# Nanobody replacements against a PqqD family protein

The target is a PqqD family protein from Eubacteriales.

Target sequence: MQIKPGFAMRKIAGSNIVVPVGAASSDFNGMITLNDTGAFLWNCFLQPTTEAQVVEALMNEYEVERQRAAADVAHFAALLRENDLLAE

Starting nanobody, numbered sequentially along the chain: DVQLVESGGGLVQPGGSLRLSCAYSGSTLRVVAVDWYRQAPGKERELVAGIRFGRGGGADSTNYADSVKGRFTISRDSAKNTVYLQMNSLKPEDTAVYYCNALMEAPFMGIYYWGQGTQVTVSS

Backbone model:
Amino acid sequence: MQIKPGFAMRKIAGSNIVVPVGAASSDFNGMITLNDTGAFLWNCFLQPTTEAQVVEALMNEYEVERQRAAADVAHFAALLRENDLLAE
Amino acid sequence: DVQLVESGGGLVQPGGSLRLSCAYSGSTLRVVAVDWYRQAPGKERELVAGIRFGRGGGADSTNYADSVKGRFTISRDSAKNTVYLQMNSLKPEDTAVYYCNALMEAPFMGIYYWGQGTQVTVSS
């Protein structure tokens, strides 16, 4: 799974803002905001990956136990999927 | 799929009333705020009214543009997943396409979605 092409993330005034660029702006009528953990997870999904690989990455970056990390990654992936942001 | 659908627009005479609805569905994200914007031909899109949903039993908070204060009322029905804009004492200057904009939040992520718009025309 991987985030679809055509989104740019920028840090503006302490917030991570994701907007569609190019052709994606006609397919996505919205804007995404991410906290720092959300931005980390977003970047993990920019490359082909699995939920399990992202769980390992999250645990390596943060002090979080595996059960919590797995729940957070599954929830984040579900949000991406629900909003048609994932290529499977 | 997430859907955000405006309805209730139409043609009305000056001094008349309309109630717009913004229905939201298809998301596991919690809707925490809804704003109404409007855009008249040749003008910029402008904020009309907003509602911020109260947390933990707290009351909702609302805000209005000066041009509509006292005439428009924003409210919601959480059982129907719908936000309303009651527009009274309508004027020709209120003629515009009205859009709802919803903020949906979860841990780590927020998403602002736009509706497709509904036309309001105030004319004799």

All structures and effects on binding described here come from computation, and none has been measured.

Candidate 1. Flag on Y to S at position 113: a predicted affinity gain. In the binder's CDR3 loop, Y113 lies against target F28 and hydrogen bonds to target N83, whereas serine only grazes target N29 and G30. Elsewhere, binder D1, V2 and R30 gain contacts with target D84, E82 and L79, respectively, while binder T28 and L29 lose some. The gain may come from this resettling, since the local contacts do not explain it. This candidate becomes the running best.

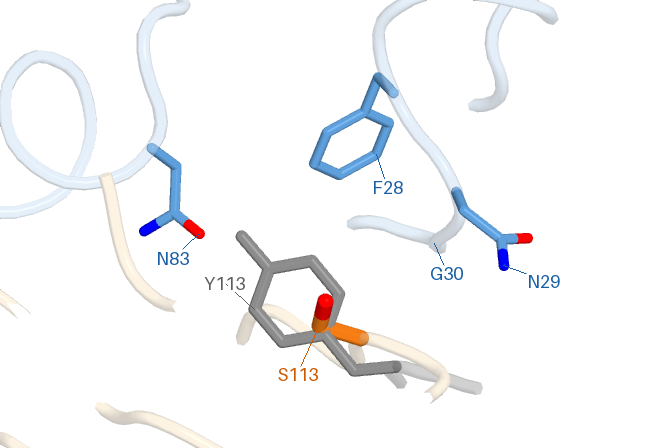
Y to S at position 113, with the old side chain gray, the new one orange, and target F28, N29, G30 and N83 blue. Dashes in these pictures mark polar contacts in a single prediction; a bond that most other predictions lack is treated as absent in the text.

Candidate 2. Note on F to S at position 108, Y to W at 112 and S to Y at 113: predicted binding goes down sharply. In the running best, binder F108 rests against target N35, T37, L41 and D72, and binder Y112 against target M31 and T33. Serine would vacate much of that space at 108, but the candidate has no reliable placement on the target, and no single replacement can be blamed.

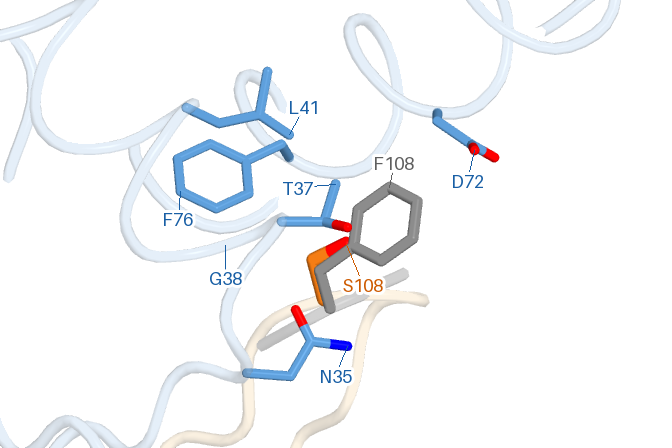
F to S at position 108, with target N35, T37, L41, D72 and F76.

Candidate 3. Swapping in I to V at position 111 is expected to leave a much weaker binder. Binder I111 nestles among target F28, I32, L79 and N83, between a strand and a helix. Valine is just one carbon smaller, yet the model can no longer dock the binder convincingly. This suggests a largely hydrophobic site that needs to be well filled.

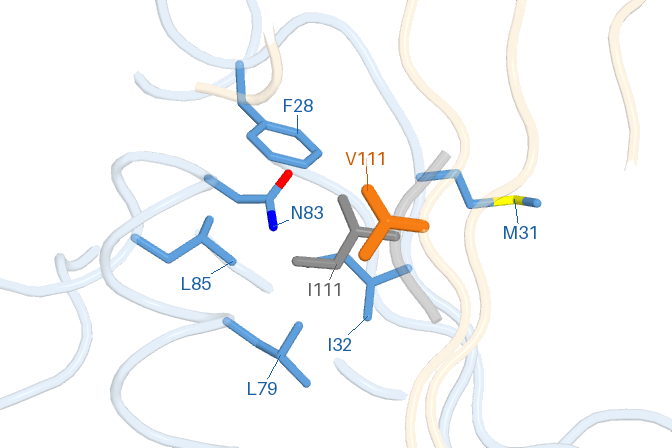
I to V at position 111, with target F28, I32, L79 and N83.

Candidate 4. With F to M at position 108, the binder is predicted to be far looser than the running best. Methionine keeps the backbone hydrogen bond to target N35 and the ring's neighbors, and adds target F76. Binder D1 and V2 lose their contacts with target D84 and E82. A flexible chain may fit less well than a flat ring, though the contacts hardly explain so large a drop.

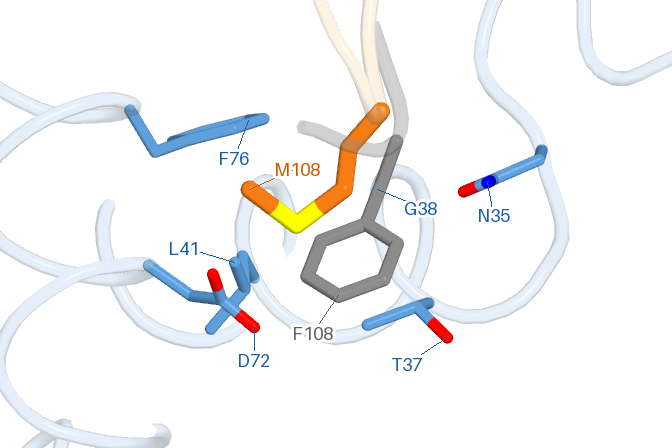
F to M at position 108, with target N35, T37, L41, D72 and F76.

Candidate 5. The expected effect of G to S at position 110 and Y to G at 112 is that binding gets much weaker. In the running best, these binder positions pair backbone to backbone with target T33 and M31, as neighboring strands do in a sheet. No dependable complex emerges here. Glycine at 112 removes the ring and loosens the backbone, a plausible cause that cannot be separated from the serine.

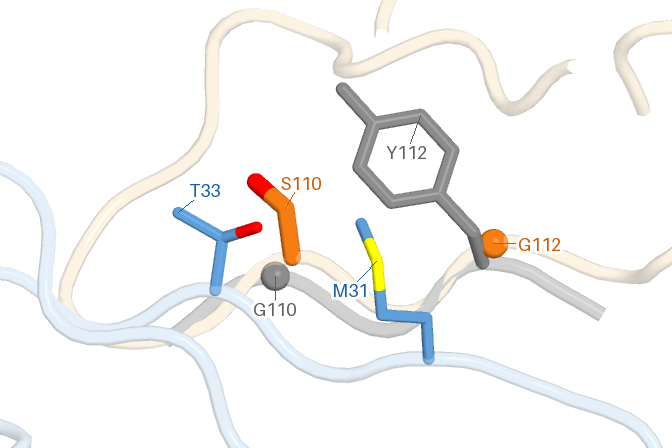
Y to G at position 112 and G to S at 110, with target M31 and T33.

Candidate 6. Flag on P to K at position 107 and Y to W at 112: a predicted affinity loss. Binder P107 sits against target D72 and H75. Lysine forms a salt bridge with D72, but gives up H75 and approaches the positive target R68, which may offset the attraction. Binder W112 keeps the backbone bond and side-chain contact with target M31 but loses T33.

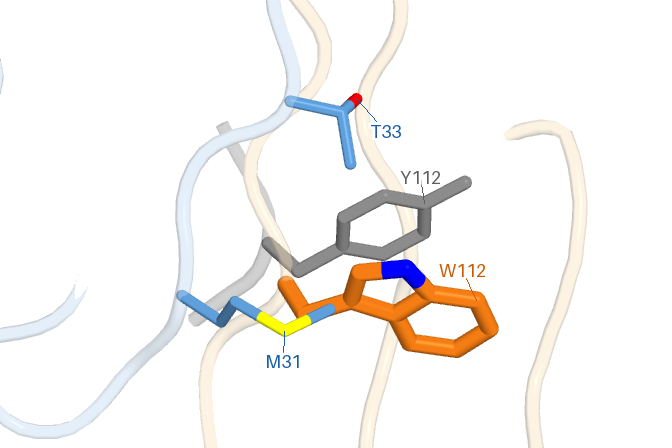
Y to W at position 112, with target M31 and T33.

Candidate 7. Note on E to D at position 105, Y to R at 112 and S to T at 113: computed binding falls steeply. Binder E105 and S113 only brush the target, so suspicion falls on losing the tyrosine ring over target M31 and T33. That remains an inference, because the replacements come together and the resulting placement is uncertain.

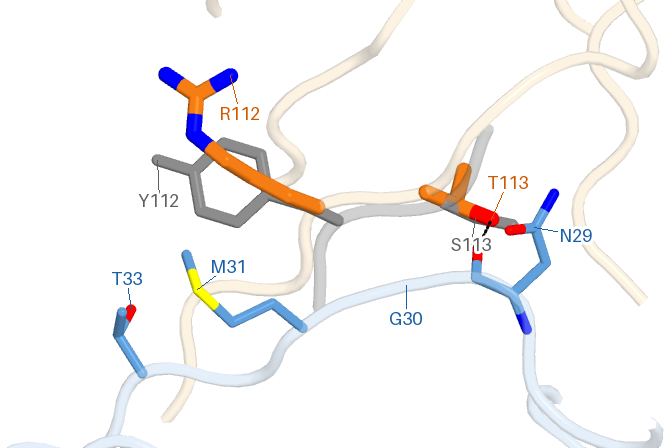
Y to R at position 112 and S to T at 113, with target N29, G30, M31 and T33.

Candidate 8. Swapping in S to T at position 27 and T to R at 28 is predicted to leave a weaker binder. Both lie in CDR1, near target E82. Binder T27 loses the serine's faint contact, and R28 only skims E82, without the salt bridge their charges might suggest. Binder V2 also loses its backbone bond to E82, and binder R30 leaves target L79.

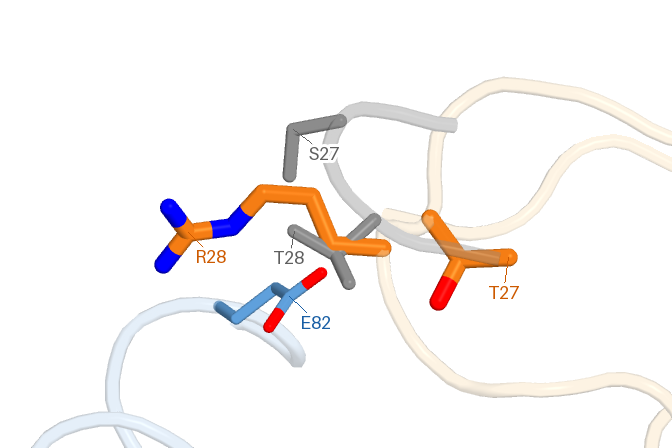
S to T at position 27 and T to R at 28, with target E82 and the old binder laid onto the new pose.

Candidate 9. With T to N at position 28 and M to L at 109, modelled binding is far looser than for the running best. Binder T28 has no lasting partner, while M109 reaches a hydrophobic patch of target I32, L34, F76, L79 and L80. Leucine keeps that chemistry in a branched shape, yet no trustworthy complex results, and the contacts cannot say why.

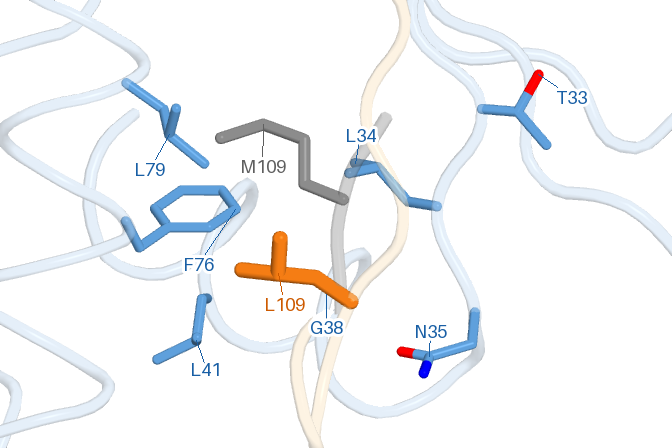
M to L at position 109, with target L34, F76 and L79.

Candidate 10. The likely effect of R to K at position 30, A to N at 106 and F to W at 108 is that predicted binding gets much weaker. In the running best, binder R30 touches target L79 and forms a salt bridge with E82, and binder A106 tucks against target H75 and L79. The larger side chains at 106 and 108 may crowd the target's helices, but the placement is too uncertain to tell.

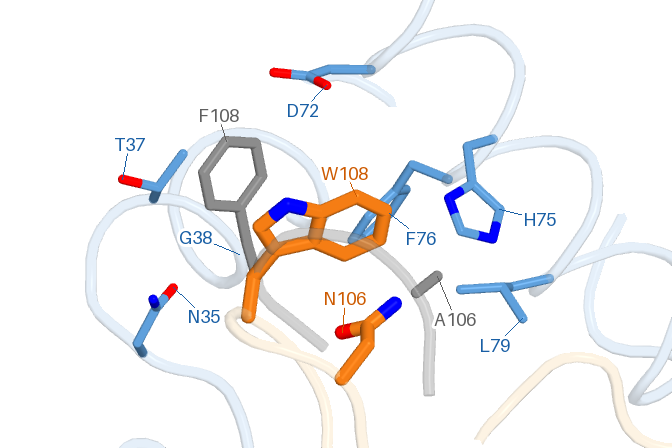
F to W at position 108 and A to N at 106, with target N35, T37, D72, H75, F76 and L79.

Candidate 11. Flag on P to K at position 107 and M to L at 109: a large predicted affinity loss. Binder K107 again bridges to target D72 while sitting near the like charge of R68. Binder L109 keeps target I32 and L34 on the strand but loses F76, L79 and L80 on the helix. Neither replacement is isolated, though both candidates carrying K107 fall behind.

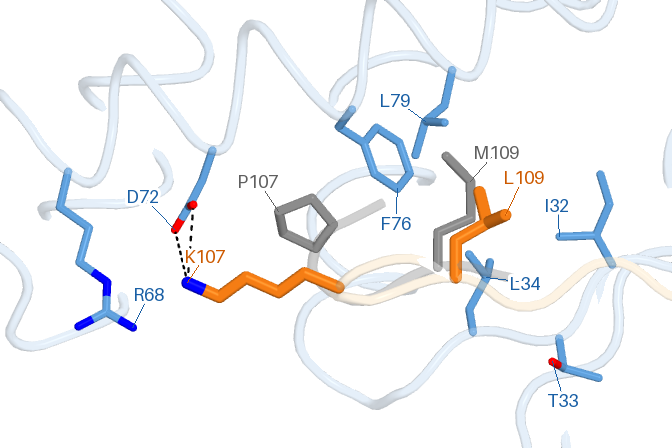
M to L at position 109 and P to K at 107, with target I32, L34, R68, D72, F76 and L79.

Candidate 12. Note on L to M at position 29, P to R at 107 and M to I at 109: predicted binding stays about level. Binder R107 meets the same mixed charges as lysine, and I109 touches only target I32 and L34, so losing the helix there need not be costly overall. Binder M29 newly reaches target L79, and binder T28 bonds to the target at E82, which may compensate. The running best is unchanged.

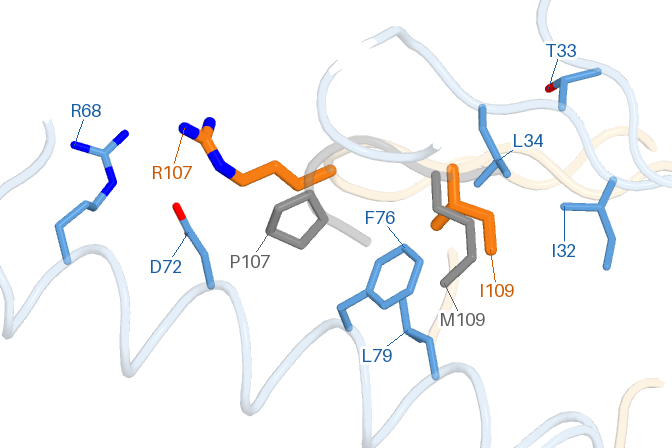
M to I at position 109 and P to R at 107, with target I32, L34, R68, D72, F76 and L79.

Candidate 13. Swapping in T to D at position 28 and G to H at 110 is expected to weaken binding. Binder D28 puts a negative charge beside target E82, a plausible source of repulsion. Binder H110 keeps the backbone pairing with target T33 but loses a further hydrogen bond that glycine makes to it. Either could contribute.

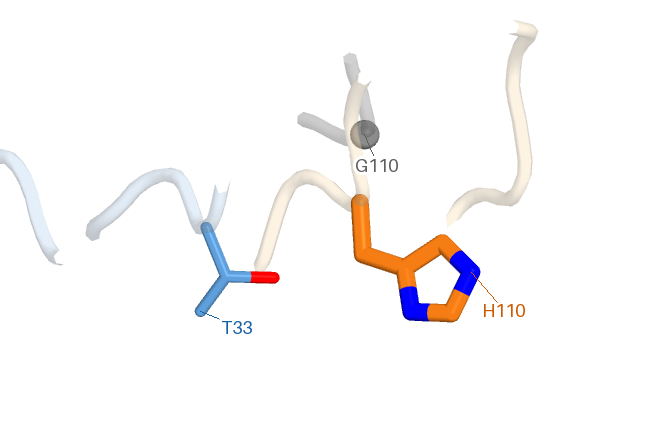
G to H at position 110, with target T33.

Candidate 14. With R to D at position 30, G to H at 110 and I to S at 111, the binder is predicted to be far looser than the running best. The model finds no credible arrangement. Binder D30 reverses the charge that pairs with target E82, and S111 puts a small polar group in the site already sensitive to valine. Both are reasonable suspects.

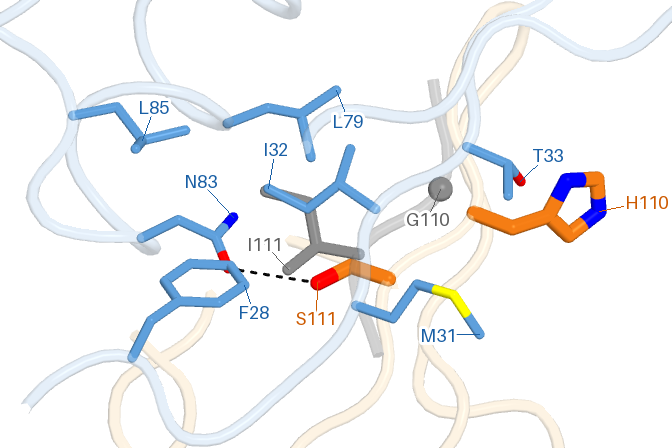
I to S at position 111 and G to H at 110, with target F28, I32, T33, L79 and N83.

Candidate 15. The expected effect of M to P at position 104 and F to Y at 108 is that binding weakens greatly. Binder M104 only brushes target L79 and N83, but proline could distort the base of CDR3. Tyrosine's hydroxyl might also lack room near target L41 and D72. With no reliable complex, both ideas stay tentative.

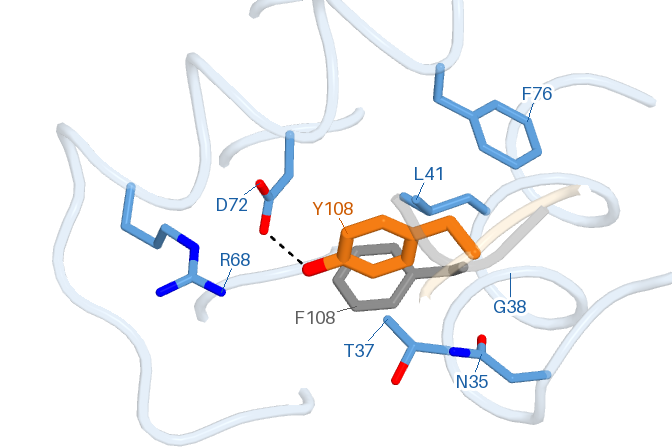
F to Y at position 108, with target N35, T37, L41 and D72.

Candidate 16. Flag on F to H at position 108 and M to L at 109: a predicted affinity gain. Binder H108 keeps a flat ring and the backbone bond to target N35, gives up L41, and adds hydrogen bonds to N35 and D72. Binder L109 now touches target L34, F76, L79 and L80. A ring that can satisfy polar neighbors plausibly suits this site, but leucine's poor showing in other company does not rule out a contribution here. Both replacements enter the running best.

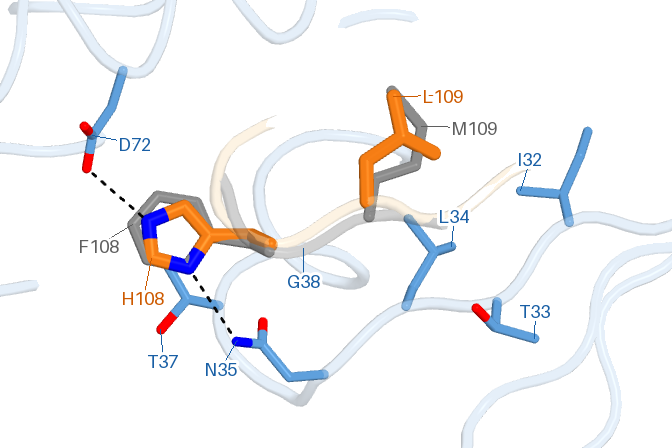
F to H at position 108 and M to L at 109, with target L34, N35, T37 and D72.

Candidate 17. Note on L to M at position 29, G to N at 110 and S to Y at 113: predicted binding goes up. Binder M29 reaches target L79 as binder R30 leaves it, and N110 preserves the backbone pairing with target T33. The restored Y113 regains target F28 and its hydrogen bond to N83, while binder T28 gains hydrogen bonds to target E82. Serine does better in candidate 1, so tyrosine's value may depend on context. All three replacements are carried forward.

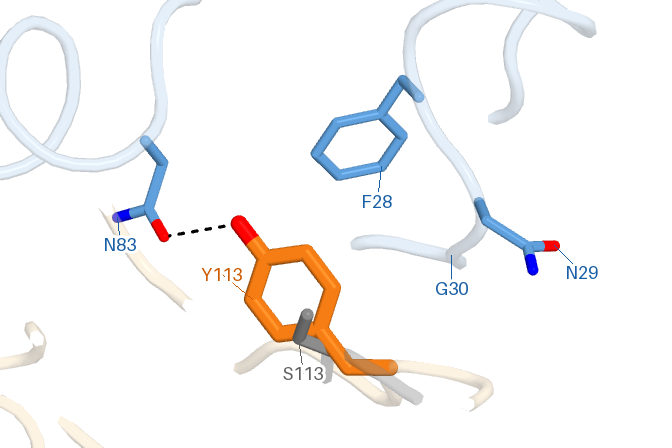
S to Y at position 113, with target F28, N29, G30 and N83.

Candidate 18. Swapping in I to F at position 111 is predicted to leave a weaker binder. Phenylalanine keeps target F28, I32 and N83 and adds L85. However, binder A106 loses target L79 and binder H108 loses target F76, even as other contacts form. The bulkier ring may nudge the loop out of place. Together with valine, it suggests a site sized for isoleucine.

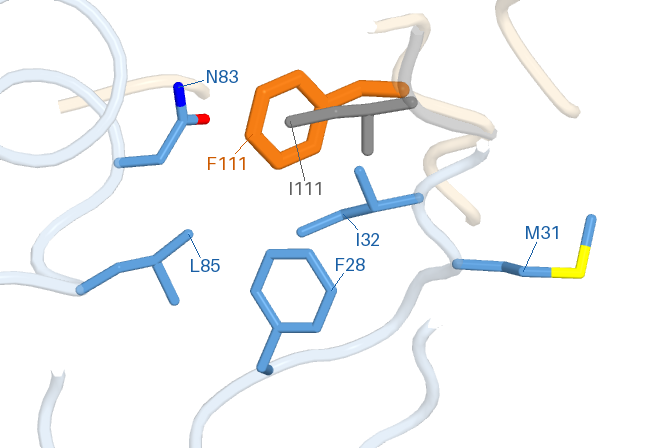
I to F at position 111, with target F28, I32, N83 and L85.

Candidate 19. With F to Y at position 53, H to F at 108 and N to G at 110, predicted binding is far looser than for the running best. Binder position 53, in CDR2, has no persistent contact either way, and G110 keeps the pairing with target T33. Binder F108 regains target L41 and D72 but loses histidine's side-chain hydrogen bond to N35, and binder W114 loses its snug contact with target N29. This fits a preference for histidine without isolating it.

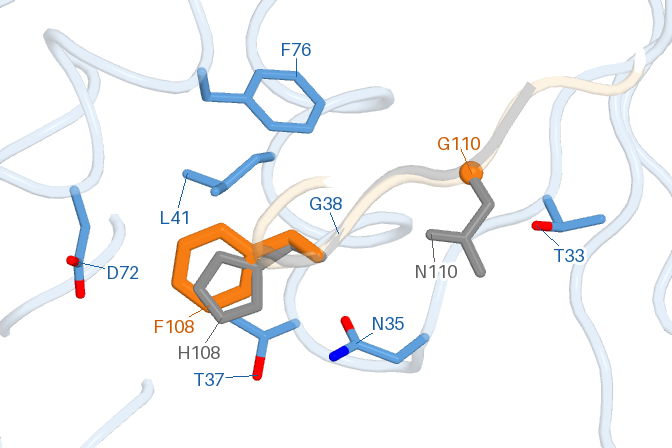
H to F at position 108 and N to G at 110, with target T33, N35, T37, L41, D72 and F76.

The overall best is candidate 17, which has a confidently modelled interface and is predicted to bind far better than the start. Its net replacements are L to M at position 29, F to H at 108, M to L at 109 and G to N at 110.

Final sequence: DVQLVESGGGLVQPGGSLRLSCAYSGSTMRVVAVDWYRQAPGKERELVAGIRFGRGGGADSTNYADSVKGRFTISRDSAKNTVYLQMNSLKPEDTAVYYCNALMEAPHLNIYYWGQGTQVTVSS

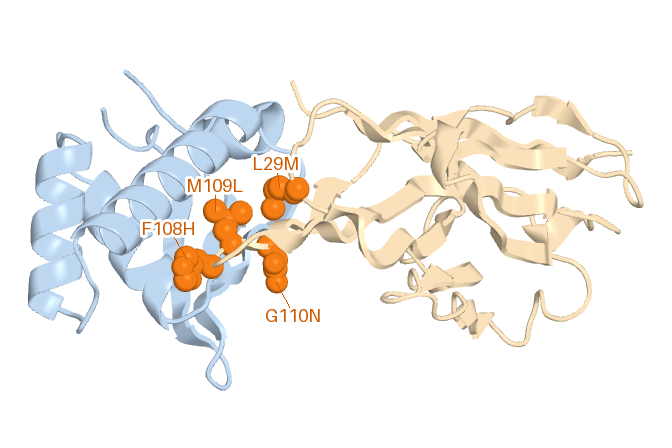
The final complex, with the target pale blue, the binder pale orange, and side chains that differ from the start as orange spheres.

The predictions favor a binder whose backbone at 108, 110, 112 and 114 pairs with target N35, T33, M31 and N29. The preferred side chains are histidine at 108, bonding to target N35, a hydrophobic residue such as leucine at 109 against target L34 and F76, isoleucine at 111 against target F28 and I32, and tyrosine at 112 over target M31 and T33. Asparagine fits at 110, and either tyrosine or serine can serve at 113. Along the target's helix, the best design places A106 and M29 against target L79, P107 against target H75, and the hydroxyl-bearing S27 and T28 beside target E82.

The clearest things to avoid, each tested alone, are valine or phenylalanine at 111 and methionine at 108. On evidence from combined replacements, the predictions also disfavor serine, tyrosine or tryptophan at 108, losing tyrosine at 112, lysine at 107, and acidic residues at 28 or 30 near target E82.